# Shaping a minibinder against a Bacteroides Rep protein

This site on the initiator Rep protein domain-containing protein from Bacteroides posed a problem of mixed chemistry. Its largely helical surface placed aromatic and aliphatic side chains among lysines, arginines and glutamates, so a binder had to cover nonpolar groups while leaving nearby charges either paired or exposed to water. All the complexes described here were modeled, and every binding outcome was a prediction from those models, not a measurement.

Target sequence: MVTTTIYVKPYLAAYMYVRYQNSVVTEFNAIRLKSIENLYHVIKNLTAKRPRNVSWRETGNLTLIIPAPRYGKDPETYNYLGHDSIIIIEEEIETMLKTELHSMMLKNKFRNGIMYKKSLLSFMDKYHIDDKHEDALMKAFQRWRKKIEEEGKKRMNENMVTQR

Starting minibinder, 66 residues: MSIEELFNLLRSYALTEEEIEAIRKQAERGEDLEEVGFNYLRIKASRSLGSPLDPEDQRFIDSANQ

Computed backbone of the complex, before any changes:
């Protein structure tokens, strides 16, 4: 079993350890992803041989078990994640967080009549996300919702024109 | 919520008529219409945020189009 430790934004590390709490190898505090997870494949594709002039990263806030596919990259050889790779992984984790959050906020609102703010606060509590992130997460949701609603309006208008 | 209200909501969030038809077919097989519809919305959200579909979501879409 080969692990690597990286630094990501603290709230994303918190999200990962709660999201995957049943997949943590406790001895190493390391998350084992399954190949059904998109993040498994993102990491697998980004692992590389460590450059000769680069030391191992000894510290971080997120420890991952490196994918060990039956065919392909050997994790004993391909176990290094460079700076740009860590940025890509962090962006994918944030996308996972926002996907879960946005879909839950819409589902709670339209199925159960729950206000968006209440759903956001429950999500932040569940994932131990610091209160300082509330405004940014709400704004991200509103920007995403506006974009998608405008796309939906455009498609509906195009359908009306073509079906006259 | 009626089926037409749900479908109009989903259309306002940019689900295609092909996706709406797939949801209708799954409901005809006895699946929970709202659960299926909001699962499509979750997948739409994932794709709109730039994440590629994971294999489980791809299989869900593929099975819905049968």
């Amino acid at each position: 079993m080969v692990t690597t430790t990286i630094y990501v934004k603290p709230y994303l590390a918190a999200y990962m350890y709660v999201r995957y709490q049943n997949s943590v190898v406790t001895e190493f505090n390391a998350i084992r992803l399954k190949s059904i997870e998109n993040l498994y494949h993102v990491i697998k594709n980004l692992t590389a041989k460590r450059p000769r002039n680069v030391s191992w990263r000894e510290t971080g806030n997120l420890t991952l078990i490196i994918p060990a596919p039956r065919y392909g990259k050997d994790p004993e050889t391909y176990n290094y994640l460079g700076h740009d790779s860590i940025i890509i992984i962090e962006e994918e984790i944030e996308t996972m967080l926002k996907t879960e959050l946005h879909s839950m906020m819409l589902k709670n609102k339209f199925r159960n009549g729950i206000m968006y703010k209440k759903s956001l606060l429950s999500f932040m509590d569940k994932y131990h996300i610091d209160d300082k992130h509330e405004d940014a997460l709400m704004k991200a949701f509103q920007r995403w919702r506006k974009k998608i609603e405008e796309e939906g309006k455009k498609r509906m208008n195009e359908n009306m024109v073509t079906q006259r | 919520m009626s089926i037409e209200e749900l479908f109009n909501l989903l259309r306002s969030y940019a689900l295609t008529e092909e996706e709406i038809e797939a949801i209708r077919k799954q409901a005809e097989r006895g699946e929970d219409l709202e659960e299926v519809g909001f699962n499509y919305l979750r997948i739409k959200a994932s794709r709109s945020l730039g994440s590629p579909l994971d294999p489980e979501d791809q299989r869900f879409i593929d099975s819905a189009n049968q």

The binder met the target mainly through its first and third helices and the loops that followed them. Each variant was made from the running best, initially the starting design, and compared with it.

## 1. E34L

Glu34, on the binder's third helix, formed a salt bridge with the target's Arg111. Changing it to leucine was computed to be unfavorable. The variant could not be placed reliably on the target, but leucine cannot pair with arginine, so the missing charge was the likely cost.

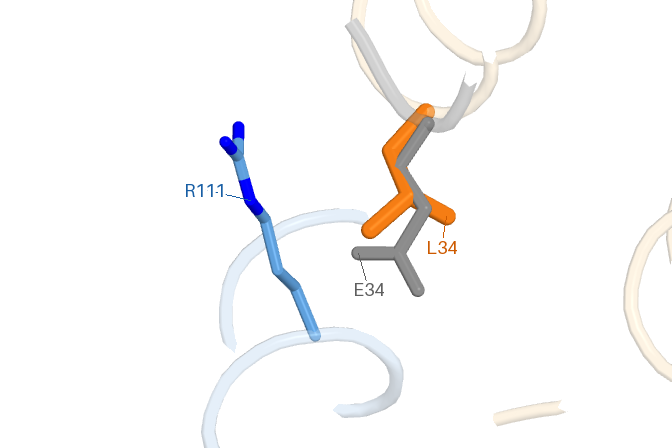
E34L beside the target's Arg111, with the old side chain in gray, the new one in orange and the target residue in blue. Throughout, dashed lines are the polar contacts of just the one model drawn; only those that persist from model to model count as bonds in the text.

## 2. S46A

Farther along that helix, Ser46 rested against the target's Thr99, and S46A removed its hydroxyl. The computed effect was neutral, and serine stayed. Ala46 only grazed Thr99, which suggested that neither the hydroxyl nor close contact here contributed much.

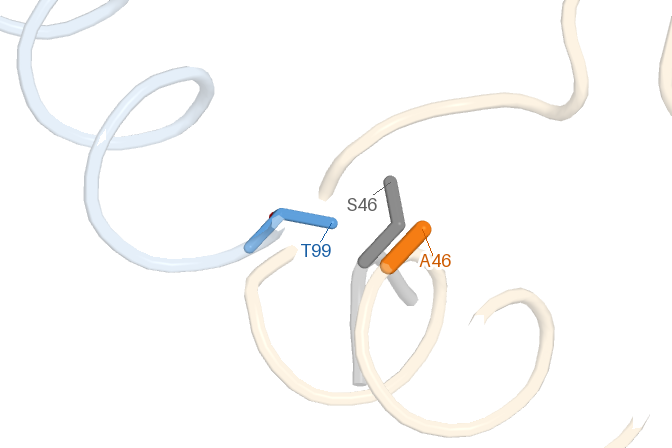
S46A shown with the target's Thr99.

## 3. A14G

In the loop after the binder's first helix, Ala14 touched the target's Glu151 and hydrogen-bonded through its backbone to the target's Arg155. Glycine here was computed to be strongly unfavorable, and no dependable binding geometry emerged. Removing the methyl group probably both cost packing and loosened the backbone that presented the hydrogen bond.

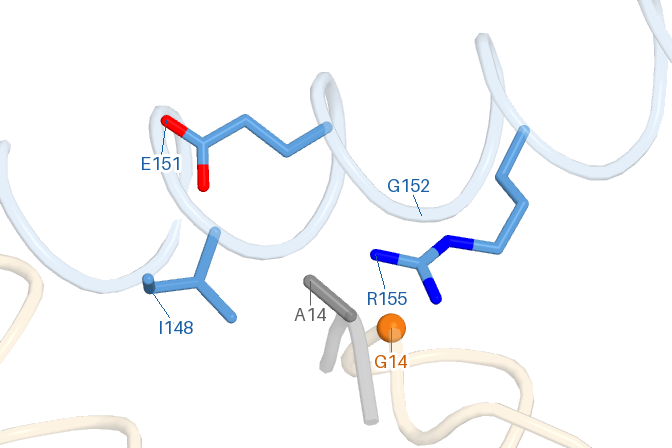
A14G among the target's Ile148, Glu151, Gly152 and Arg155.

## 4. L41E

L41E put a carboxylate on the binder's third helix, where Leu41 met the target's Leu106. The mutation was computed to be highly unfavorable. There was no trustworthy complex to inspect, but pressing a charge against leucine would strip away its water without supplying a polar partner.

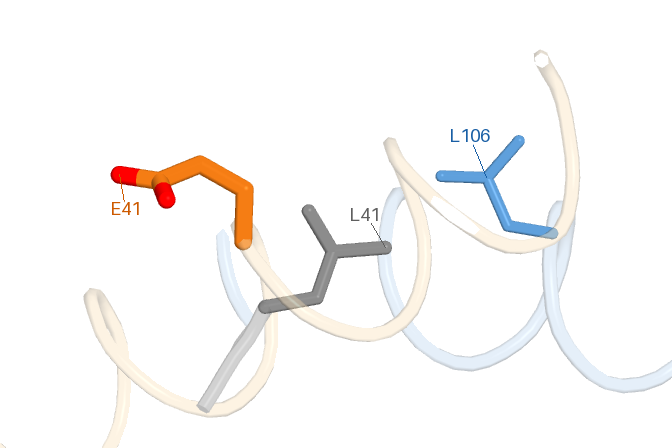
L41E next to the target's Leu106.

## 5. S46H

The binder's Ser46, lying against the target's Thr99, was next replaced with histidine. This was computed to be unfavorable, and the binder's placement became uncertain. Since alanine had been tolerated, the bulk of the imidazole ring was a likelier cause than the loss of the hydroxyl.

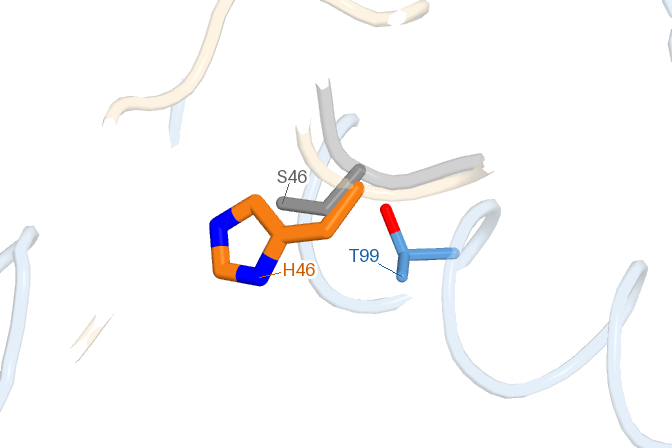
S46H alongside the target's Thr99.

## 6. F38D

Phe38, on the binder's third helix, leaned on the target's Lys107. Aspartate in its place was computed to be unfavorable by a wide margin, with no reliable docking arrangement. Although an acid might seem a natural partner for lysine, the ring probably covered the hydrocarbon part of that side chain, which a short carboxylate could not do.

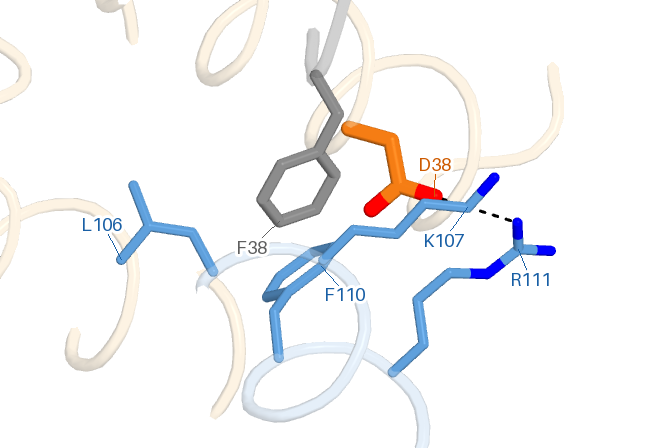
F38D with the target's Leu106, Lys107, Phe110 and Arg111.

## 7. S51Q

In the loop beyond the binder's third helix, Ser51 hydrogen-bonded to the target's Glu92. Lengthening it to glutamine was computed to be unfavorable. The resulting contacts were too uncertain to read, though the longer side chain may have fitted poorly where a compact hydroxyl had sat.

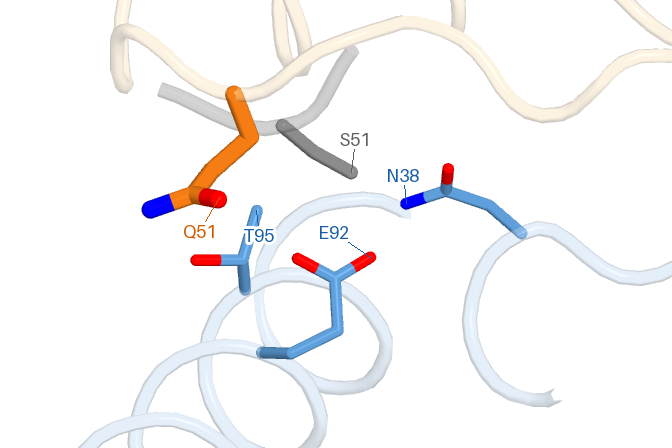
S51Q near the target's Asn38, Glu92 and Thr95.

## 8. A45V

Ala45, on the binder's third helix, presented its methyl group to the target's Trp144. The change to valine was computed to be strongly favorable, and this variant became the running best.

Val45 kept the tryptophan contact, and the binder's Tyr13 now reached the same ring. The branched side chain probably filled the space beside the indole more completely. That apparently outweighed the contacts lost between binder Ser46 and target Thr99, binder Ser51 and target Glu92, and binder Asp54 and target Asn38.

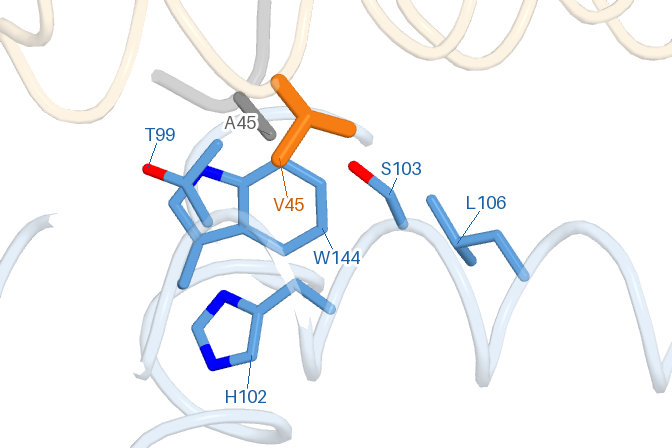
A45V amid the target's Thr99, His102, Ser103, Leu106 and Trp144.

## 9. F38D with Val45

With Val45 in place, the binder's Phe38 lay against the target's Lys107, Phe110 and Arg111, and aspartate was tried again. It was computed to be strongly unfavorable here too, leaving the complex poorly defined. The gain at position 45 evidently could not make up for losing this ring.

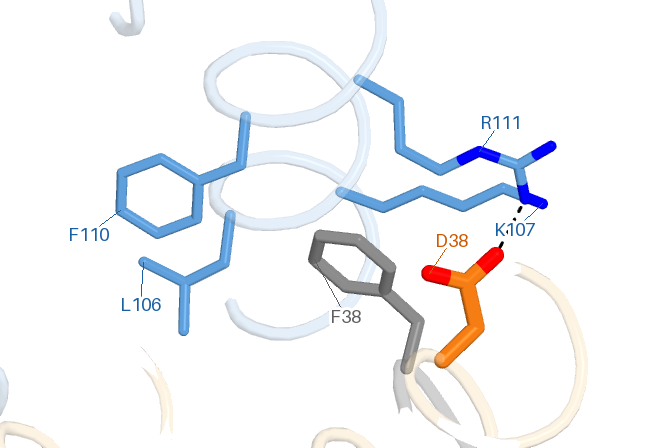
F38D in the Val45 design, with the target's Leu106, Lys107, Phe110 and Arg111.

## 10. R42N

R42N shortened and neutralized a side chain on the binder's third helix that rested on the target's Ser103. The prediction was essentially unchanged, so arginine was retained. Asn42 scarcely reached Ser103, while binder Tyr13 lost its hydrogen bond to target Glu149 and binder Asp32 lost a salt bridge to target Arg111. None of these interactions appeared decisive in this setting.

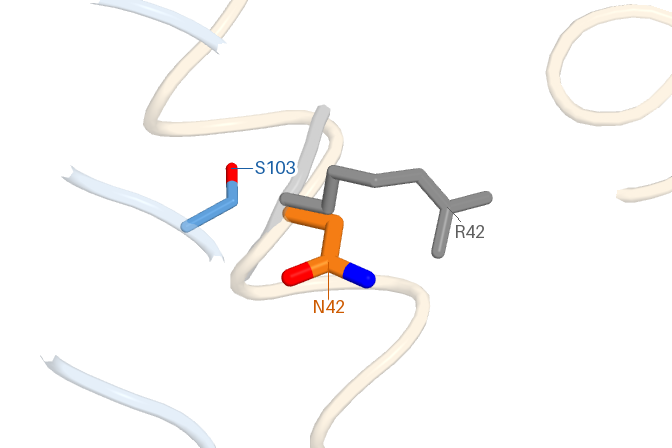
R42N beside the target's Ser103.

## 11. S48W

Ser48, on the binder's third helix, hydrogen-bonded to the target's Trp144. Substituting tryptophan was computed to be very unfavorable.

The new ring contacted the target's Trp144, Lys147, Ile148 and Glu151, and binder Pro55 gained contact with target Ile36. However, the hydrogen bond disappeared, and binder Ala14 no longer rested on Glu151. The indole may have crowded the neighboring loop while sacrificing a well-placed polar interaction.

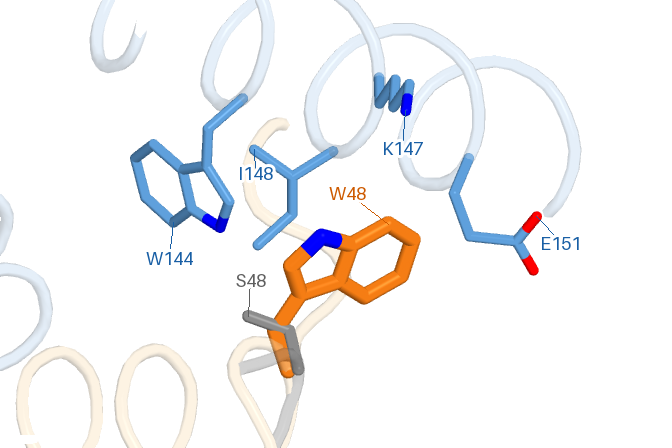
S48W with the target's Trp144, Lys147, Ile148 and Glu151.

## 12. Y13R

From the binder's first helix, Tyr13 nestled among the target's Leu106, Phe110, Trp144, Arg145, Ile148 and Glu149, hydrogen-bonding to the last. Arginine at this position was computed to be severely unfavorable, and the variant had no convincing placement. A flexible cation was presumably a poor substitute for an aromatic ring in this partly nonpolar pocket, particularly near Arg145.

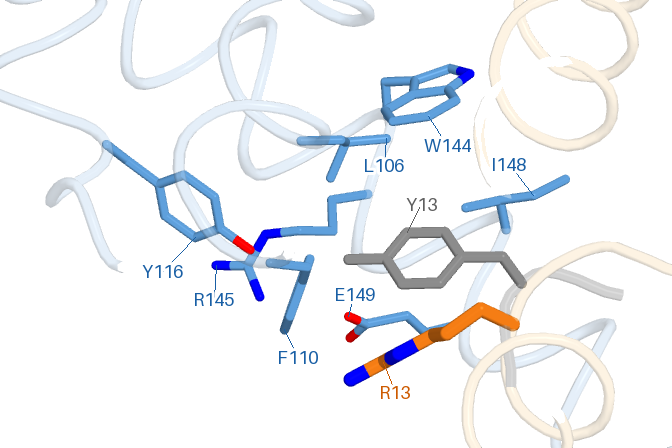
The Y13R variant laid onto the earlier design's pose, with the target's Leu106, Phe110, Tyr116, Trp144, Arg145, Ile148 and Glu149.

## 13. S51T

In the running best, the binder's Ser51 only brushed the target's Thr95 and Thr99. Threonine was computed to make little difference and was not carried forward. It packed against Thr99 and hydrogen-bonded to it, and binder Pro55 picked up target Ile36. A small hydroxyl-bearing residue seemed acceptable, though the contacts did not explain why these additions brought no gain.

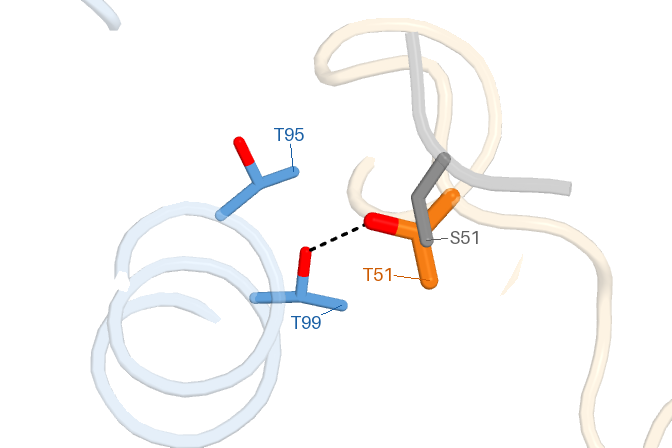
S51T shown with the target's Thr95 and Thr99.

## 14. L9F

Leu9, on the binder's first helix, contacted the target's Phe110. Phenylalanine here was computed to be highly favorable, and L9F joined A45V in the running best.

Phe9 reached the target's Leu106 as well as Phe110, and the binder's Leu6 also settled against Phe110. Fuller coverage of this hydrophobic patch was the likely benefit, although contacts shifted elsewhere too. Binder Ser46 and Ser51 regained target Thr99 and Glu92, respectively, while binder Tyr13, Asp32 and Pro52 lost their respective packing or charge contacts with target Trp144, Arg111 and Asn38.

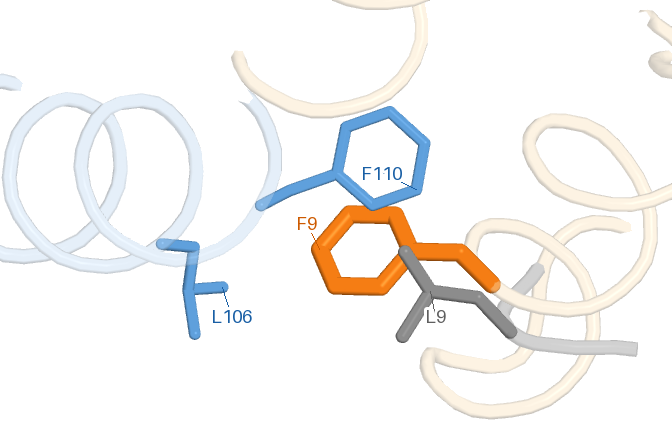
L9F next to the target's Leu106 and Phe110.

## 15. S51Y

The binder's Ser51, once more hydrogen-bonded to the target's Glu92, was changed to tyrosine. The result was computed to be unfavorable.

Tyr51 lay against the target's Asn38, Glu92, Thr95 and Met96 without that hydrogen bond. Binder Pro52 also lost a backbone hydrogen bond to Asn38, and binder Glu56 lost its packing and backbone pairing with target Ile36. Taken with glutamine and threonine, this suggested that large residues here kept the loop from seating well.

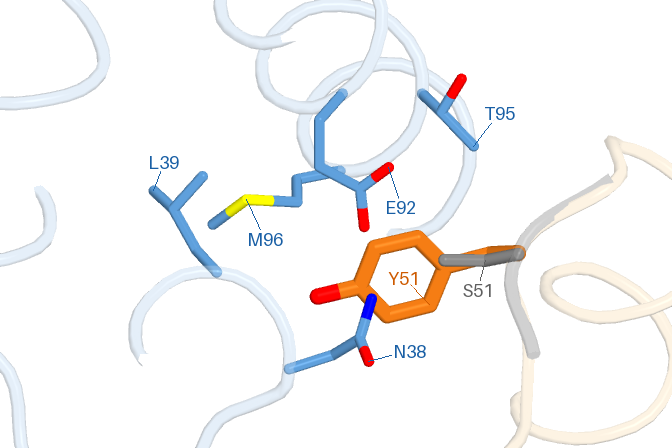
S51Y among the target's Asn38, Leu39, Glu92, Thr95 and Met96.

## 16. D54S

Asp54, in the loop before the binder's fourth helix, sat against the target's Glu37 and Asn38. Its mutation to serine was computed to be favorable and was kept. Ser54 made only glancing contact with the target's Ile36 and Asn38, so the benefit probably came from removing a negative charge beside Glu37.

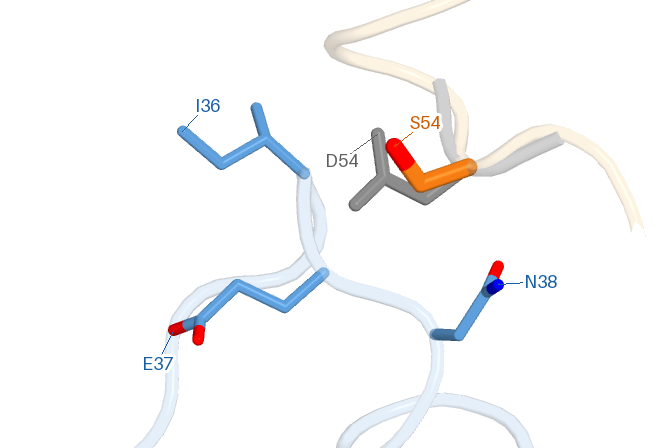
D54S near the target's Ile36, Glu37 and Asn38.

## The final design and what the target favored

The best design overall combined L9F, A45V and D54S, and its binding was computed to be far more favorable than that of the start.

Final sequence: MSIEELFNFLRSYALTEEEIEAIRKQAERGEDLEEVGFNYLRIKVSRSLGSPLSPEDQRFIDSANQ

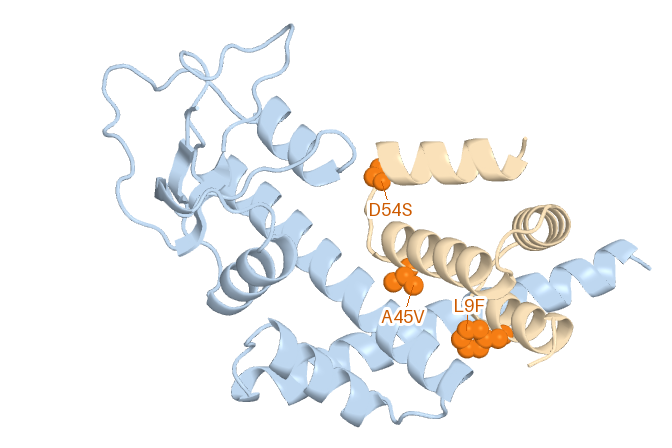
The whole final complex, with the target in pale blue, the binder in pale orange and the side chains changed by L9F, A45V and D54S as orange spheres.

The predictions favored a binder that covered the target's Leu106, Phe110 and Trp144 with well-fitted nonpolar side chains. On the binder, that meant aromatic rings at positions 9, 13 and 38, leucine at 41 and valine at 45. The largest gains came from modestly enlarging hydrophobic residues already at the interface, whereas the charges tried at 13, 38 and 41 were heavily penalized.

Around that core, the predictions favored a binder glutamate at 34 to pair with the target's Arg111, alanine over glycine at 14, and neutral serine over aspartate at 54, near the target's Glu37. Binder position 42 tolerated either arginine or asparagine. Positions 46, 48 and 51 did best when small, with a hydrogen-bonding serine at 48. Bulky side chains at those positions were ones to avoid, even where they touched more of the target.